# A nanobody against a Caulobacter response regulator

A leucine on one of the target's helices offered a binder two kinds of grip: a greasy side chain to lean on and a backbone available for hydrogen bonding. Around it lay a proline-rich loop and an alanine-rich helix. The target was a two-component response regulator from Caulobacter vibrioides, and the binder was a nanobody. Nothing here was made or tested, and all structures and outcomes were computed.

Target sequence: MPPAVIAVIDDDALVRAAIASLIRSYDYQTIVFASAAEFLATPPEAVSCIVSDLQMPELTGLDLARALHAADGPPLILMTAHSTPSARQDAADAGVRAVLEKPLDPEVLVAVIRDAITDRA

Starting nanobody, numbered sequentially rather than by an antibody scheme: EVQLQESGGGLVQAGGSLRLSCAASGSISGIQLMGWYRQAPGKQREVVAVINSDRIPIYVDSVKGRFTISRDNAKNTVYLQMNSLKPEDTAVYYCNVRYLNGRLRGEWGKGTLVTVSS

This is the structural model for those sequences.
């Protein structure tokens, strides 16, 4: 059985690499993107969960969540340096599974990913 | 399988308009996201606009206010109205559909060339 593939989207190359490495250490596969636009242009076929930064140039993580809201797309988890009540509400309205504040707790991130994958229809 | 038929590309002068169409046929059940992407020579393919099954559109900043994406769910067809065209809009435009049930799968059209002359 191939391991689940987690998409990691963050415009900061160092953060993106660190998050991807962390996720791989829990026996997931990762595929990385520098932007939501890049992800949408070349989405991988078998992505089980998306972990995306909220604030990115051009298309935000929230824009991505809205595009996927009514679809049977993979669950989406947002990361942010600063959450606000309005950002959390917008994320919930768009169907985002979780909003995590940076710096991320590795065990929390992995638990949220596992729950998102197992709760899919 | 899904088959995609694109049309509407061509040569147009700057400031002009074109309307692209992409009709999906075959096993079309479950199409959730339809969109237009473009690839200029020597550049990577980029998203232009996508529209979900509830007809909620998303545009990249470079086309906002100039391009309008729409879909006709009865015909499984997505359209891109392109106004105020600029030479930098020159590219092969590709239709993409994505469908099904928690894992994104997609099909690409063969592309239609749009050339905007100055």

That leucine was Leu40. The binder's framework Tyr37 hydrogen-bonded to its backbone and packed against both it and the target's Ala41. The binder's CDR1 and CDR2 loops faced the alanine-rich helix, while CDR3 reached toward the prolines. Each design was compared with the parent sequence, meaning the best one so far.

## The CDR loops and the edges of the site

Arg103→Leu, in the binder's CDR3, was predicted to weaken binding. The arginine had hydrogen-bonded to the target's Ser48, though it also sat near the like charge of the target's Arg120. Leucine removed both features, and the design found no reliable pose. The polar contact may have been worth more than the repulsion cost.

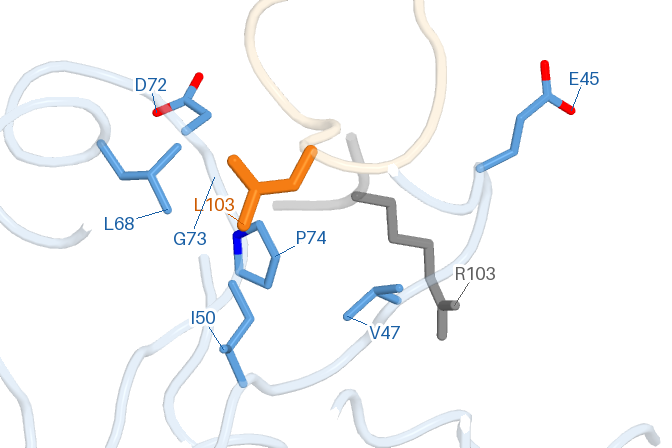
Arg103→Leu laid onto the parent's pose near the target's Glu45, Val47 and Pro74, with the old side chain gray, the new one orange and target residues blue. These views use one predicted model apiece and draw its polar contacts as dashes; the text goes by what most predictions agree on, which may be fewer bonds.

The expectation for Leu33→Tyr, Val50→Leu and Arg103→Glu together was weaker binding. Leu33 in CDR1 and Val50 in CDR2 had only grazed the target's Ala67, and both grew larger. Glutamate could in principle attract the target's Arg120, but no dependable placement emerged to show this.

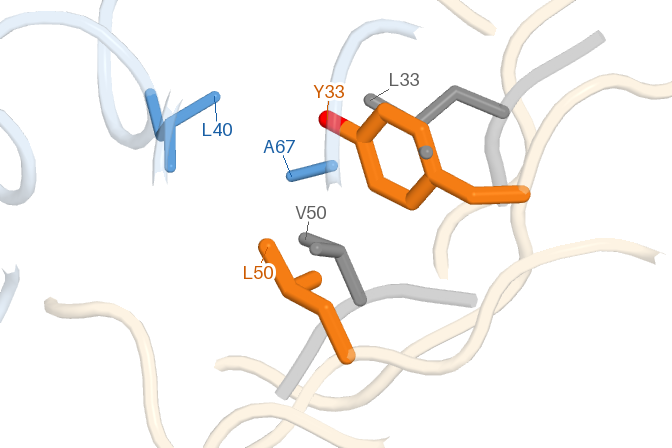
Leu33→Tyr and Val50→Leu beside the target's Leu40 and Ala67.

Relative to the parent sequence, Ile58→His with Asn101→Gln and Arg105→Lys made the predicted interaction weaker. In CDR2, Ile58 had rested on the target's Leu59 and Asp63, whereas the other two residues, both in CDR3, contributed little contact. A more polar ring may have suited that patch poorly, although the pose was uncertain and the mutations were not separated.

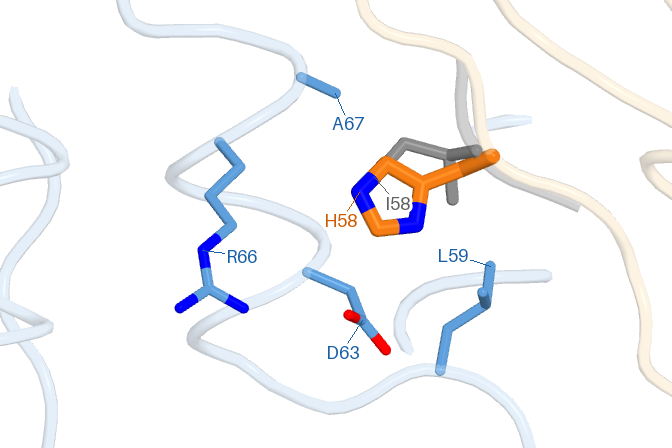
Ile58→His laid onto the parent's pose near the target's Leu59, Asp63, Arg66 and Ala67.

When Gln32→Trp and Leu104→Gly were applied, modelled binding weakened. The binder's Gln32 had lain against the target's Ala71, and its Leu104 against the target's Phe39, Leu68 and Pro74. One position gained bulk while the other lost its side chain, and the unresolved complex could not show which mattered.

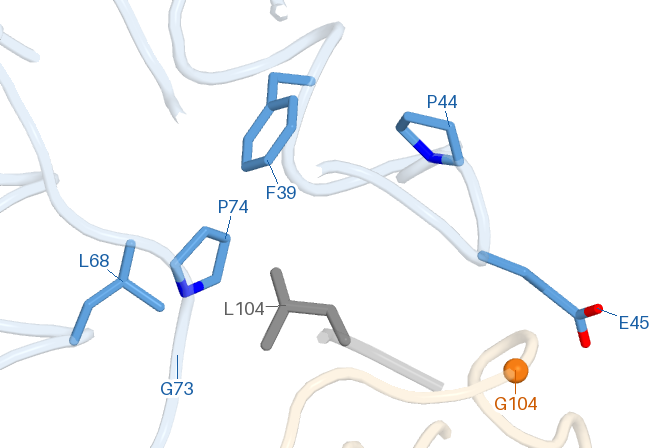
Leu104→Gly laid onto the parent's pose near the target's Phe39, Leu68 and Pro74.

The design with Leu33→Met and Gly102→Ala gave a predicted loss of affinity. The backbone of the binder's Gly102 had hydrogen-bonded to the target's Arg120, and alanine allows fewer backbone shapes. Methionine put a longer chain where leucine had brushed the target's Ala67. Either could have unsettled the binder, which had no clear pose.

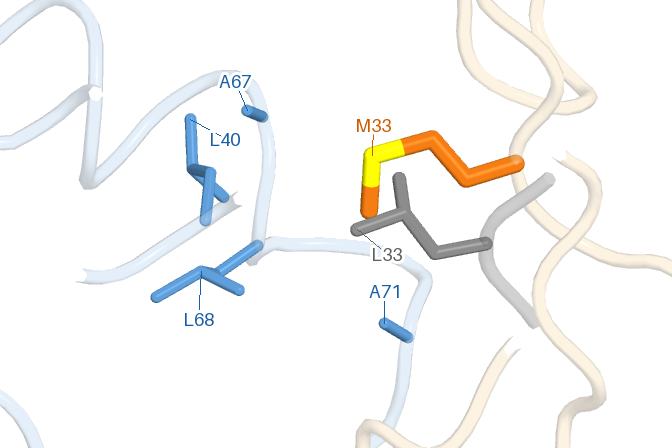
Leu33→Met among the target's Leu40, Ala67, Leu68 and Ala71.

Asp54→Gly, in CDR2, was computed to be unfavorable for binding. The aspartate had made only glancing contact with the target's Ala70, so the contacts did not explain why the design lacked a trustworthy placement. The parent sequence was still the starting one.

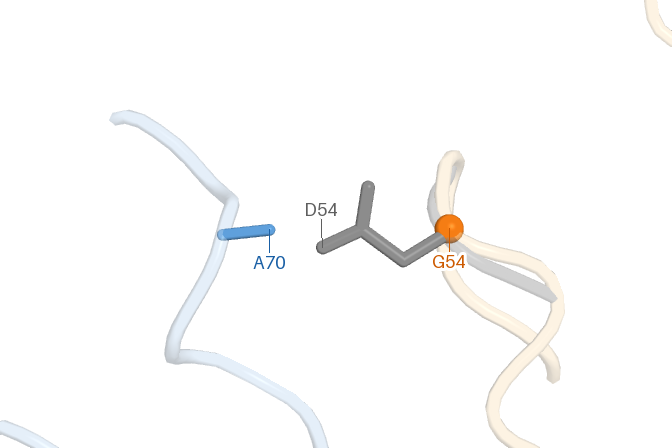
Asp54→Gly laid onto the parent's pose next to the target's Ala70.

## The alanine-rich helix and the loop after it

Ile31→Lys and Leu104→Gly in the binder were predicted to strengthen binding. Ile31 in CDR1 had made no lasting contact, but lysine packed on the target's Ala71 and Asp72, a reasonable setting for a long chain with a positive tip. Gly104 gave up the leucine's packing, and the binder's Gln32 eased away from Ala71. Meanwhile the binder's Asn52 and Asp54 settled on the target's Ala70, and its Arg98 on the target's Leu40.

Leu104→Gly had now appeared in both a loss and a gain, so its effect could not be judged apart from its partner. Both mutations entered the parent sequence.

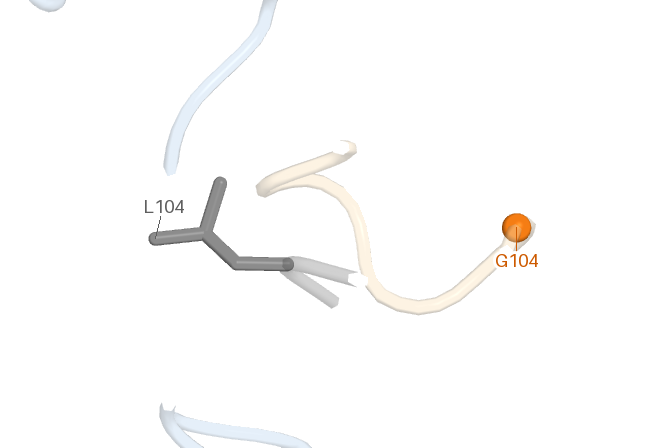
Leu104→Gly with the previous binder laid onto the new pose, where no target residue is near enough to be drawn.

The forecast for Gln32→Val with Leu33→Phe was much weaker binding. In the new parent, the binder's Leu33 packed on the target's Ala67, while its Gln32 scarcely reached the target's Ala71. The design could not be placed reliably, and suspicion fell on the residue with the closer contact.

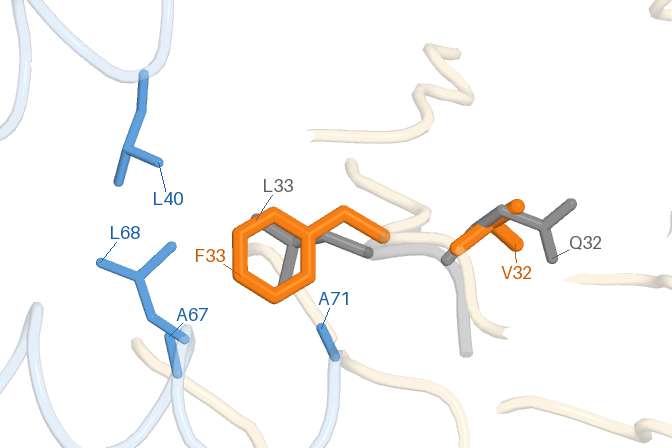
Gln32→Val and Leu33→Phe near the target's Leu40, Ala67, Leu68 and Ala71.

Compared with the parent sequence, Leu33→Phe alone made the predicted interaction far weaker. This mutation was therefore enough to lose the pose. A rigid aromatic ring probably could not reproduce the fit of leucine against the target's Ala67, despite being hydrophobic too.

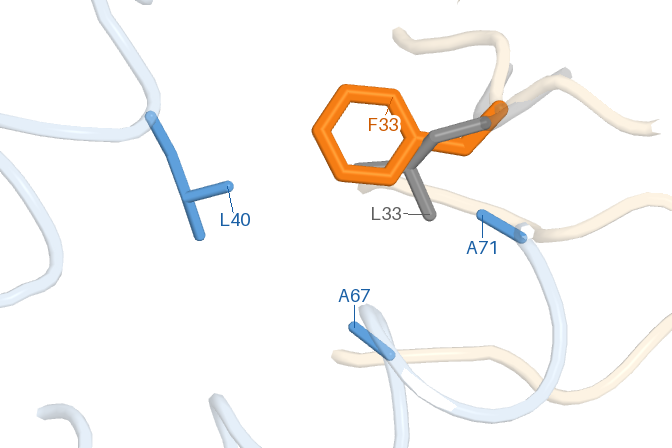
Leu33→Phe beside the target's Leu40, Ala67 and Ala71.

With Leu33→Ile, Leu100→Ile and Asn101→Asp applied, computed binding weakened sharply. The binder's Leu33 had packed on the target's Ala67, its Leu100 in CDR3 on the target's Leu68 and Gly73, and its Asn101 had hydrogen-bonded to the target's Asp72. Isoleucine branches closer to the backbone than leucine, and aspartate would bring a like charge toward Asp72. With no credible pose, each remained a possible cause.

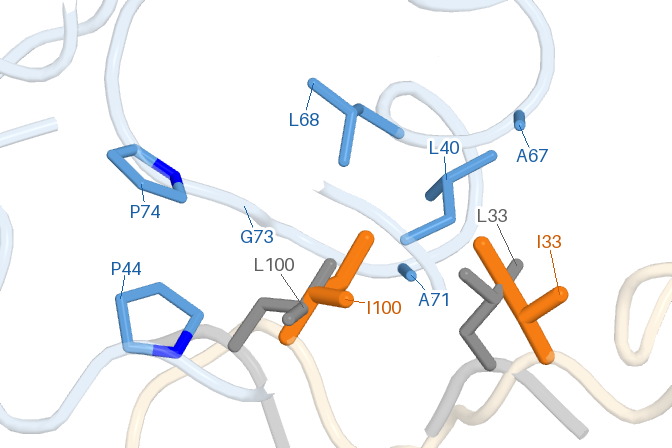
Leu33→Ile and Leu100→Ile near the target's Leu40, Ala67, Leu68 and Gly73.

The Asn101→Val design showed a large predicted loss of affinity. The binder's asparagine had both packed on and hydrogen-bonded to the target's Asp72. Valine has no polar group to offer a carboxylate, which may be why no stable placement was found.

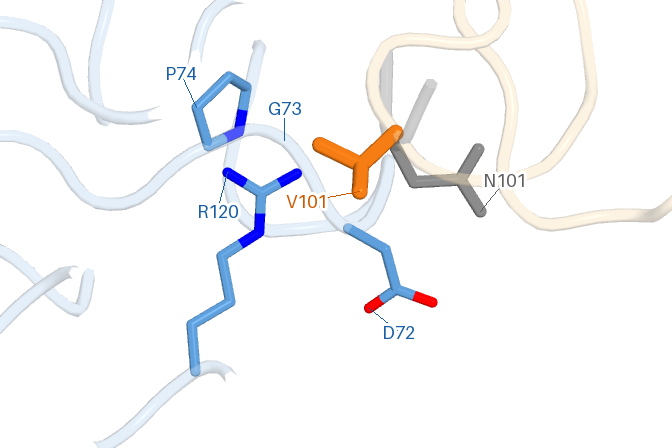
Asn101→Val near the target's Asp72, Gly73, Pro74 and Arg120.

Asp54→Thr with Leu100→Val was modelled as unfavorable for binding. The binder's Asp54 had packed on the target's Ala70, and its Leu100 on the target's Leu68 and Gly73. The shorter valine may have fallen short of that surface, but the pose was doubtful and threonine might share the blame. The parent sequence stayed as it was.

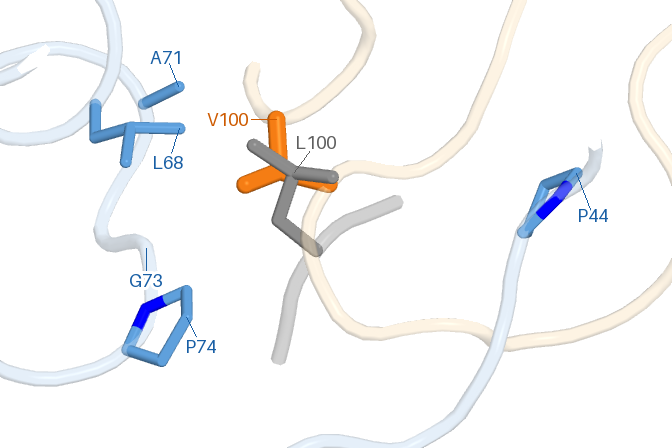
Leu100→Val near the target's Pro44, Leu68, Gly73 and Pro74.

## The proline-rich loop and the neighboring hydrophobic patch

Gly106→Glu in the binder's CDR3 was predicted to strengthen binding greatly. Glycine had made no steady contact, whereas glutamate packed on the target's Pro44. Elsewhere, the binder's Leu33 reached the target's Ala71, and its Asn52 hydrogen-bonded to the backbone of the target's Ala67. No salt bridge appeared, so the benefit plausibly came from carbon atoms resting on the proline ring, or from a less flexible loop. The mutation was carried forward.

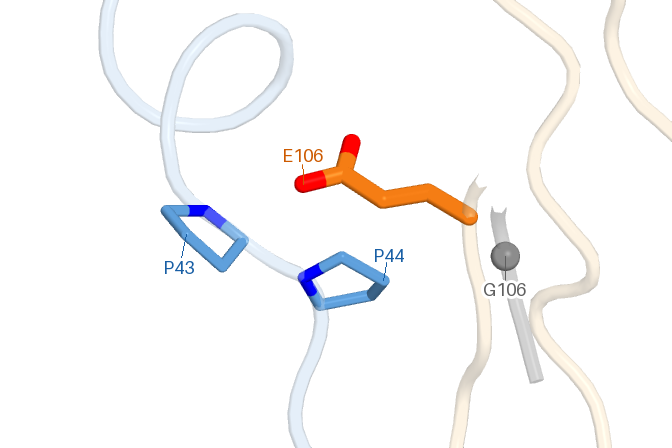
Gly106→Glu beside the target's Pro43 and Pro44.

The expectation for Ile58→Val with Leu100→Trp was stronger binding. The binder's Leu100 had by now packed only on the target's Leu68, but tryptophan spread across the target's Phe39, Pro44, Leu68, Gly73 and Pro74. A broad ring suits such a nonpolar patch and was the likelier source of the gain, though it was not tried alone.

The binder's Val58 kept the target's Asp63 and Ala67 but let go of Leu59. The contacts just gained by the binder's Leu33 and Asn52 also disappeared, as did a hydrogen bond from its Arg98 to the backbone of the target's Phe39. Both mutations joined the parent sequence.

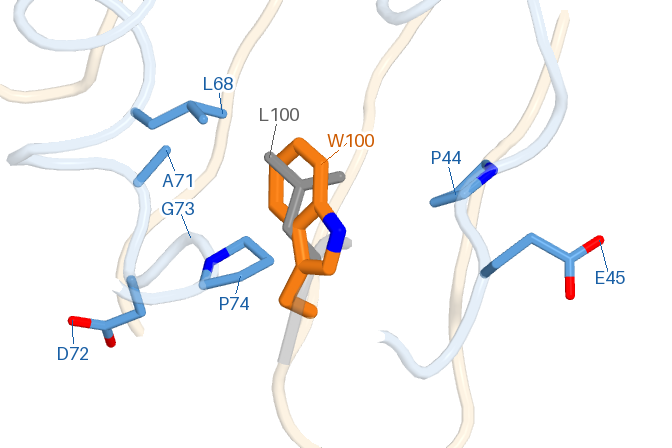
Leu100→Trp among the target's Pro44, Leu68, Gly73 and Pro74.

Relative to that parent, Gln32→Asn, Arg98→Lys and Arg105→Trp made the predicted interaction stronger. In CDR3, Arg98 had packed on the target's Leu40 and hydrogen-bonded to the backbones of Leu40 and Thr42. Lysine kept the Leu40 hydrogen bond and packed on the target's Pro44 instead. The binder's Trp100 now reached Leu40, perhaps using room left by arginine, while its Lys31 lost the target's Asp72. The binder's Asn32 and Trp105 were as peripheral as their predecessors. No single mutation could be credited, and all were kept.

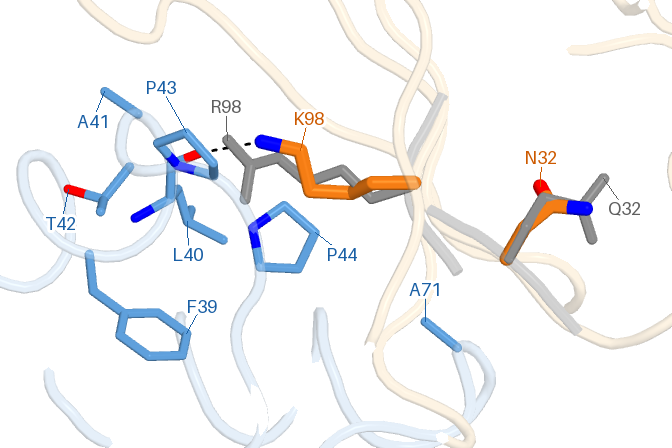
Arg98→Lys and Gln32→Asn with the target's Leu40, Thr42, Pro44 and Ala71.

## The contacts along both helices

When Asp54→Ile and Tyr59→Asp were applied in CDR2, modelled binding weakened. The binder took a different pose, in which Ile54 grazed the target's Pro43, whereas aspartate had packed on the target's Ala70. The binder's Asp59 lost the tyrosine's light contact with the target's Glu58 and Leu59. Repulsion from Glu58 may have contributed, but the shift made local explanations uncertain.

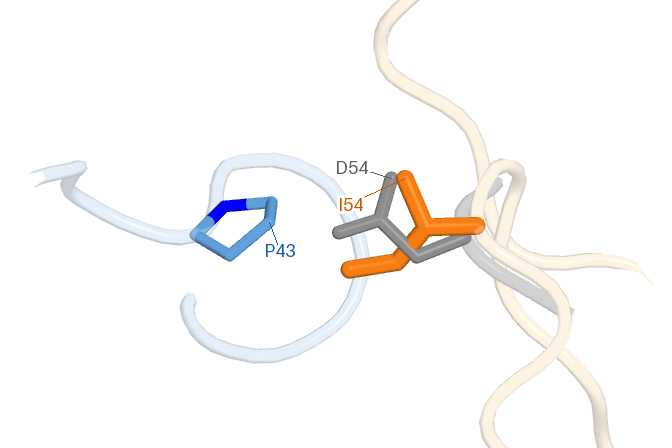
Asp54→Ile near the target's Pro43, with the previous binder laid onto the new pose.

The design with Val50→Asp and Lys98→Leu gave a large predicted loss of affinity. Leucine could not replace the hydrogen bond from the binder's Lys98 to the backbone of the target's Leu40. Aspartate introduced a charge where the binder's Val50 had skimmed the target's nonpolar Leu40 and Ala67. Either change could account for the lack of a convincing pose.

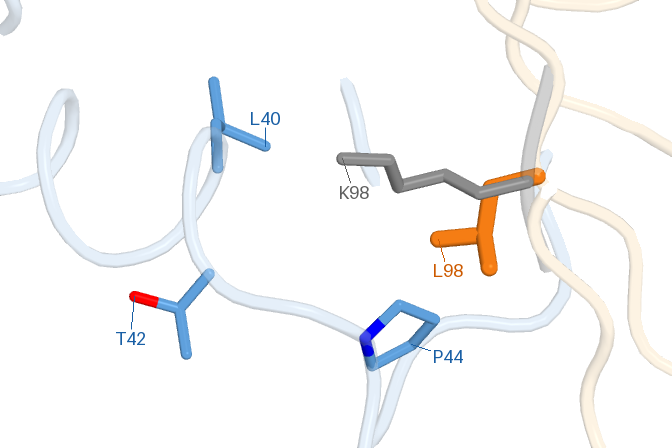
Lys98→Leu laid onto the parent's pose near the target's Leu40, Thr42 and Pro44.

Asn32→Asp, Asn52→Thr and Asn101→Leu together were computed to be highly unfavorable for binding. The binder's Thr52 packed on the target's Ala67 and Ala70 but lacked the asparagine's hydrogen bond to the backbone of the target's Arg66. The binder's Leu101 still packed on the target's Asp72, and its Asp32 remained marginal.

The binder's Lys31 gained a salt bridge with Asp72, and its Ser62 a hydrogen bond to the target's Glu58. However, Lys31 left the target's Ala70 and Ala71, and the binder's Ser53 lost its backbone hydrogen bond with Ala70. The new polar contacts apparently did not make up for a looser hold on the helix.

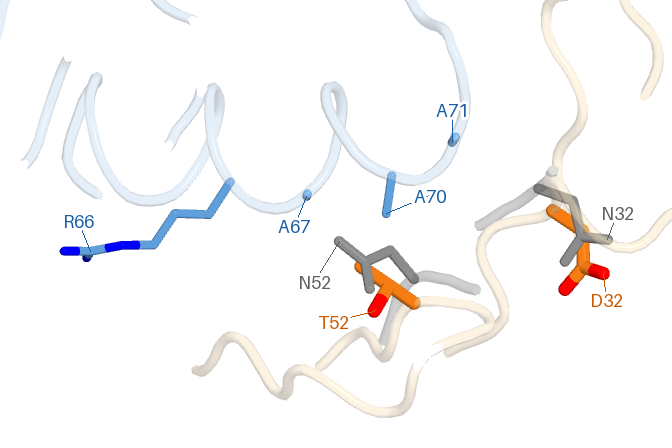
Asn52→Thr and Asn32→Asp along the target's Arg66, Ala67, Ala70 and Ala71.

Leu33→Asn in the binder was predicted to weaken binding greatly. Leucine had packed on the target's Ala67 and Ala71, and asparagine traded this for a hydrogen bond to the backbone of Ala67. Since the similarly sized asparagine and the larger phenylalanine each fared badly alone, the position seemed to need both leucine's shape and its nonpolar character.

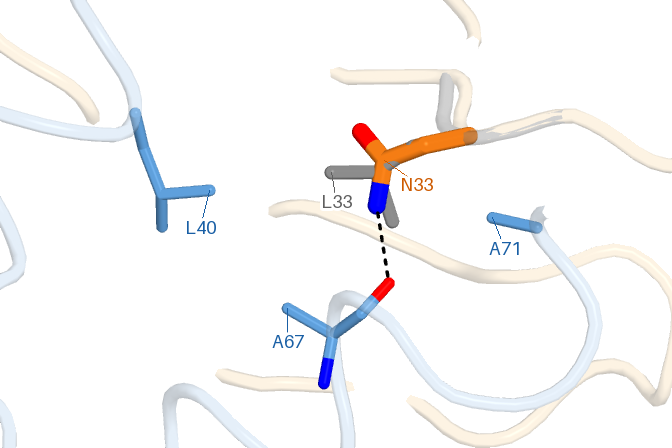
Leu33→Asn beside the target's Leu40, Ala67 and Ala71.

## What this target wants from a binder

The best design carried Ile31→Lys, Gln32→Asn, Ile58→Val, Arg98→Lys, Leu100→Trp, Leu104→Gly, Arg105→Trp and Gly106→Glu. Its predicted binding was far better than that of the start, and its interface was modelled with confidence.

Final sequence: EVQLQESGGGLVQAGGSLRLSCAASGSISGKNLMGWYRQAPGKQREVVAVINSDRIPVYVDSVKGRFTISRDNAKNTVYLQMNSLKPEDTAVYYCNVKYWNGRGWEEWGKGTLVTVSS

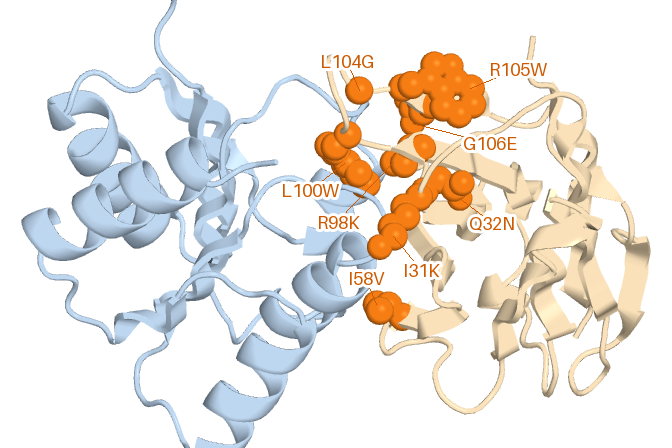
The final complex, with the target pale blue, the binder pale orange and the side chains that differ from the start shown as orange spheres.

Around the target's Leu40 and prolines, the predictions favored hydrogen-bond donors and broad packing. The binder's Tyr37 and Lys98 bonded to the Leu40 backbone, its Trp100 covered the patch around Phe39, Leu68 and Pro74, and its Glu106 lay on Pro43 and Pro44. Of these, only Glu106 was shown to help by itself.

Along the target's alanine-rich helix, they favored a close fit: leucine at binder position 33, Lys31 lying over Ala70 and Ala71, and Asn52 and Ser53 bonding to the helix backbone, with Asp54 and Val58 packed alongside. At the edges, the binder's Asn101 met the target's Asp72, and framework residues 60 to 62, never varied, held the target's Glu58.

The predictions argued against aromatic or polar replacements for the binder's Leu33, valine at 101 and glycine at 54. Less directly, they discouraged isoleucine or valine at 100 and the removal of hydrogen-bond donors at 52 and 98. Above all, they did not favor buying a new hydrogen bond or salt bridge at the cost of packing on the helix.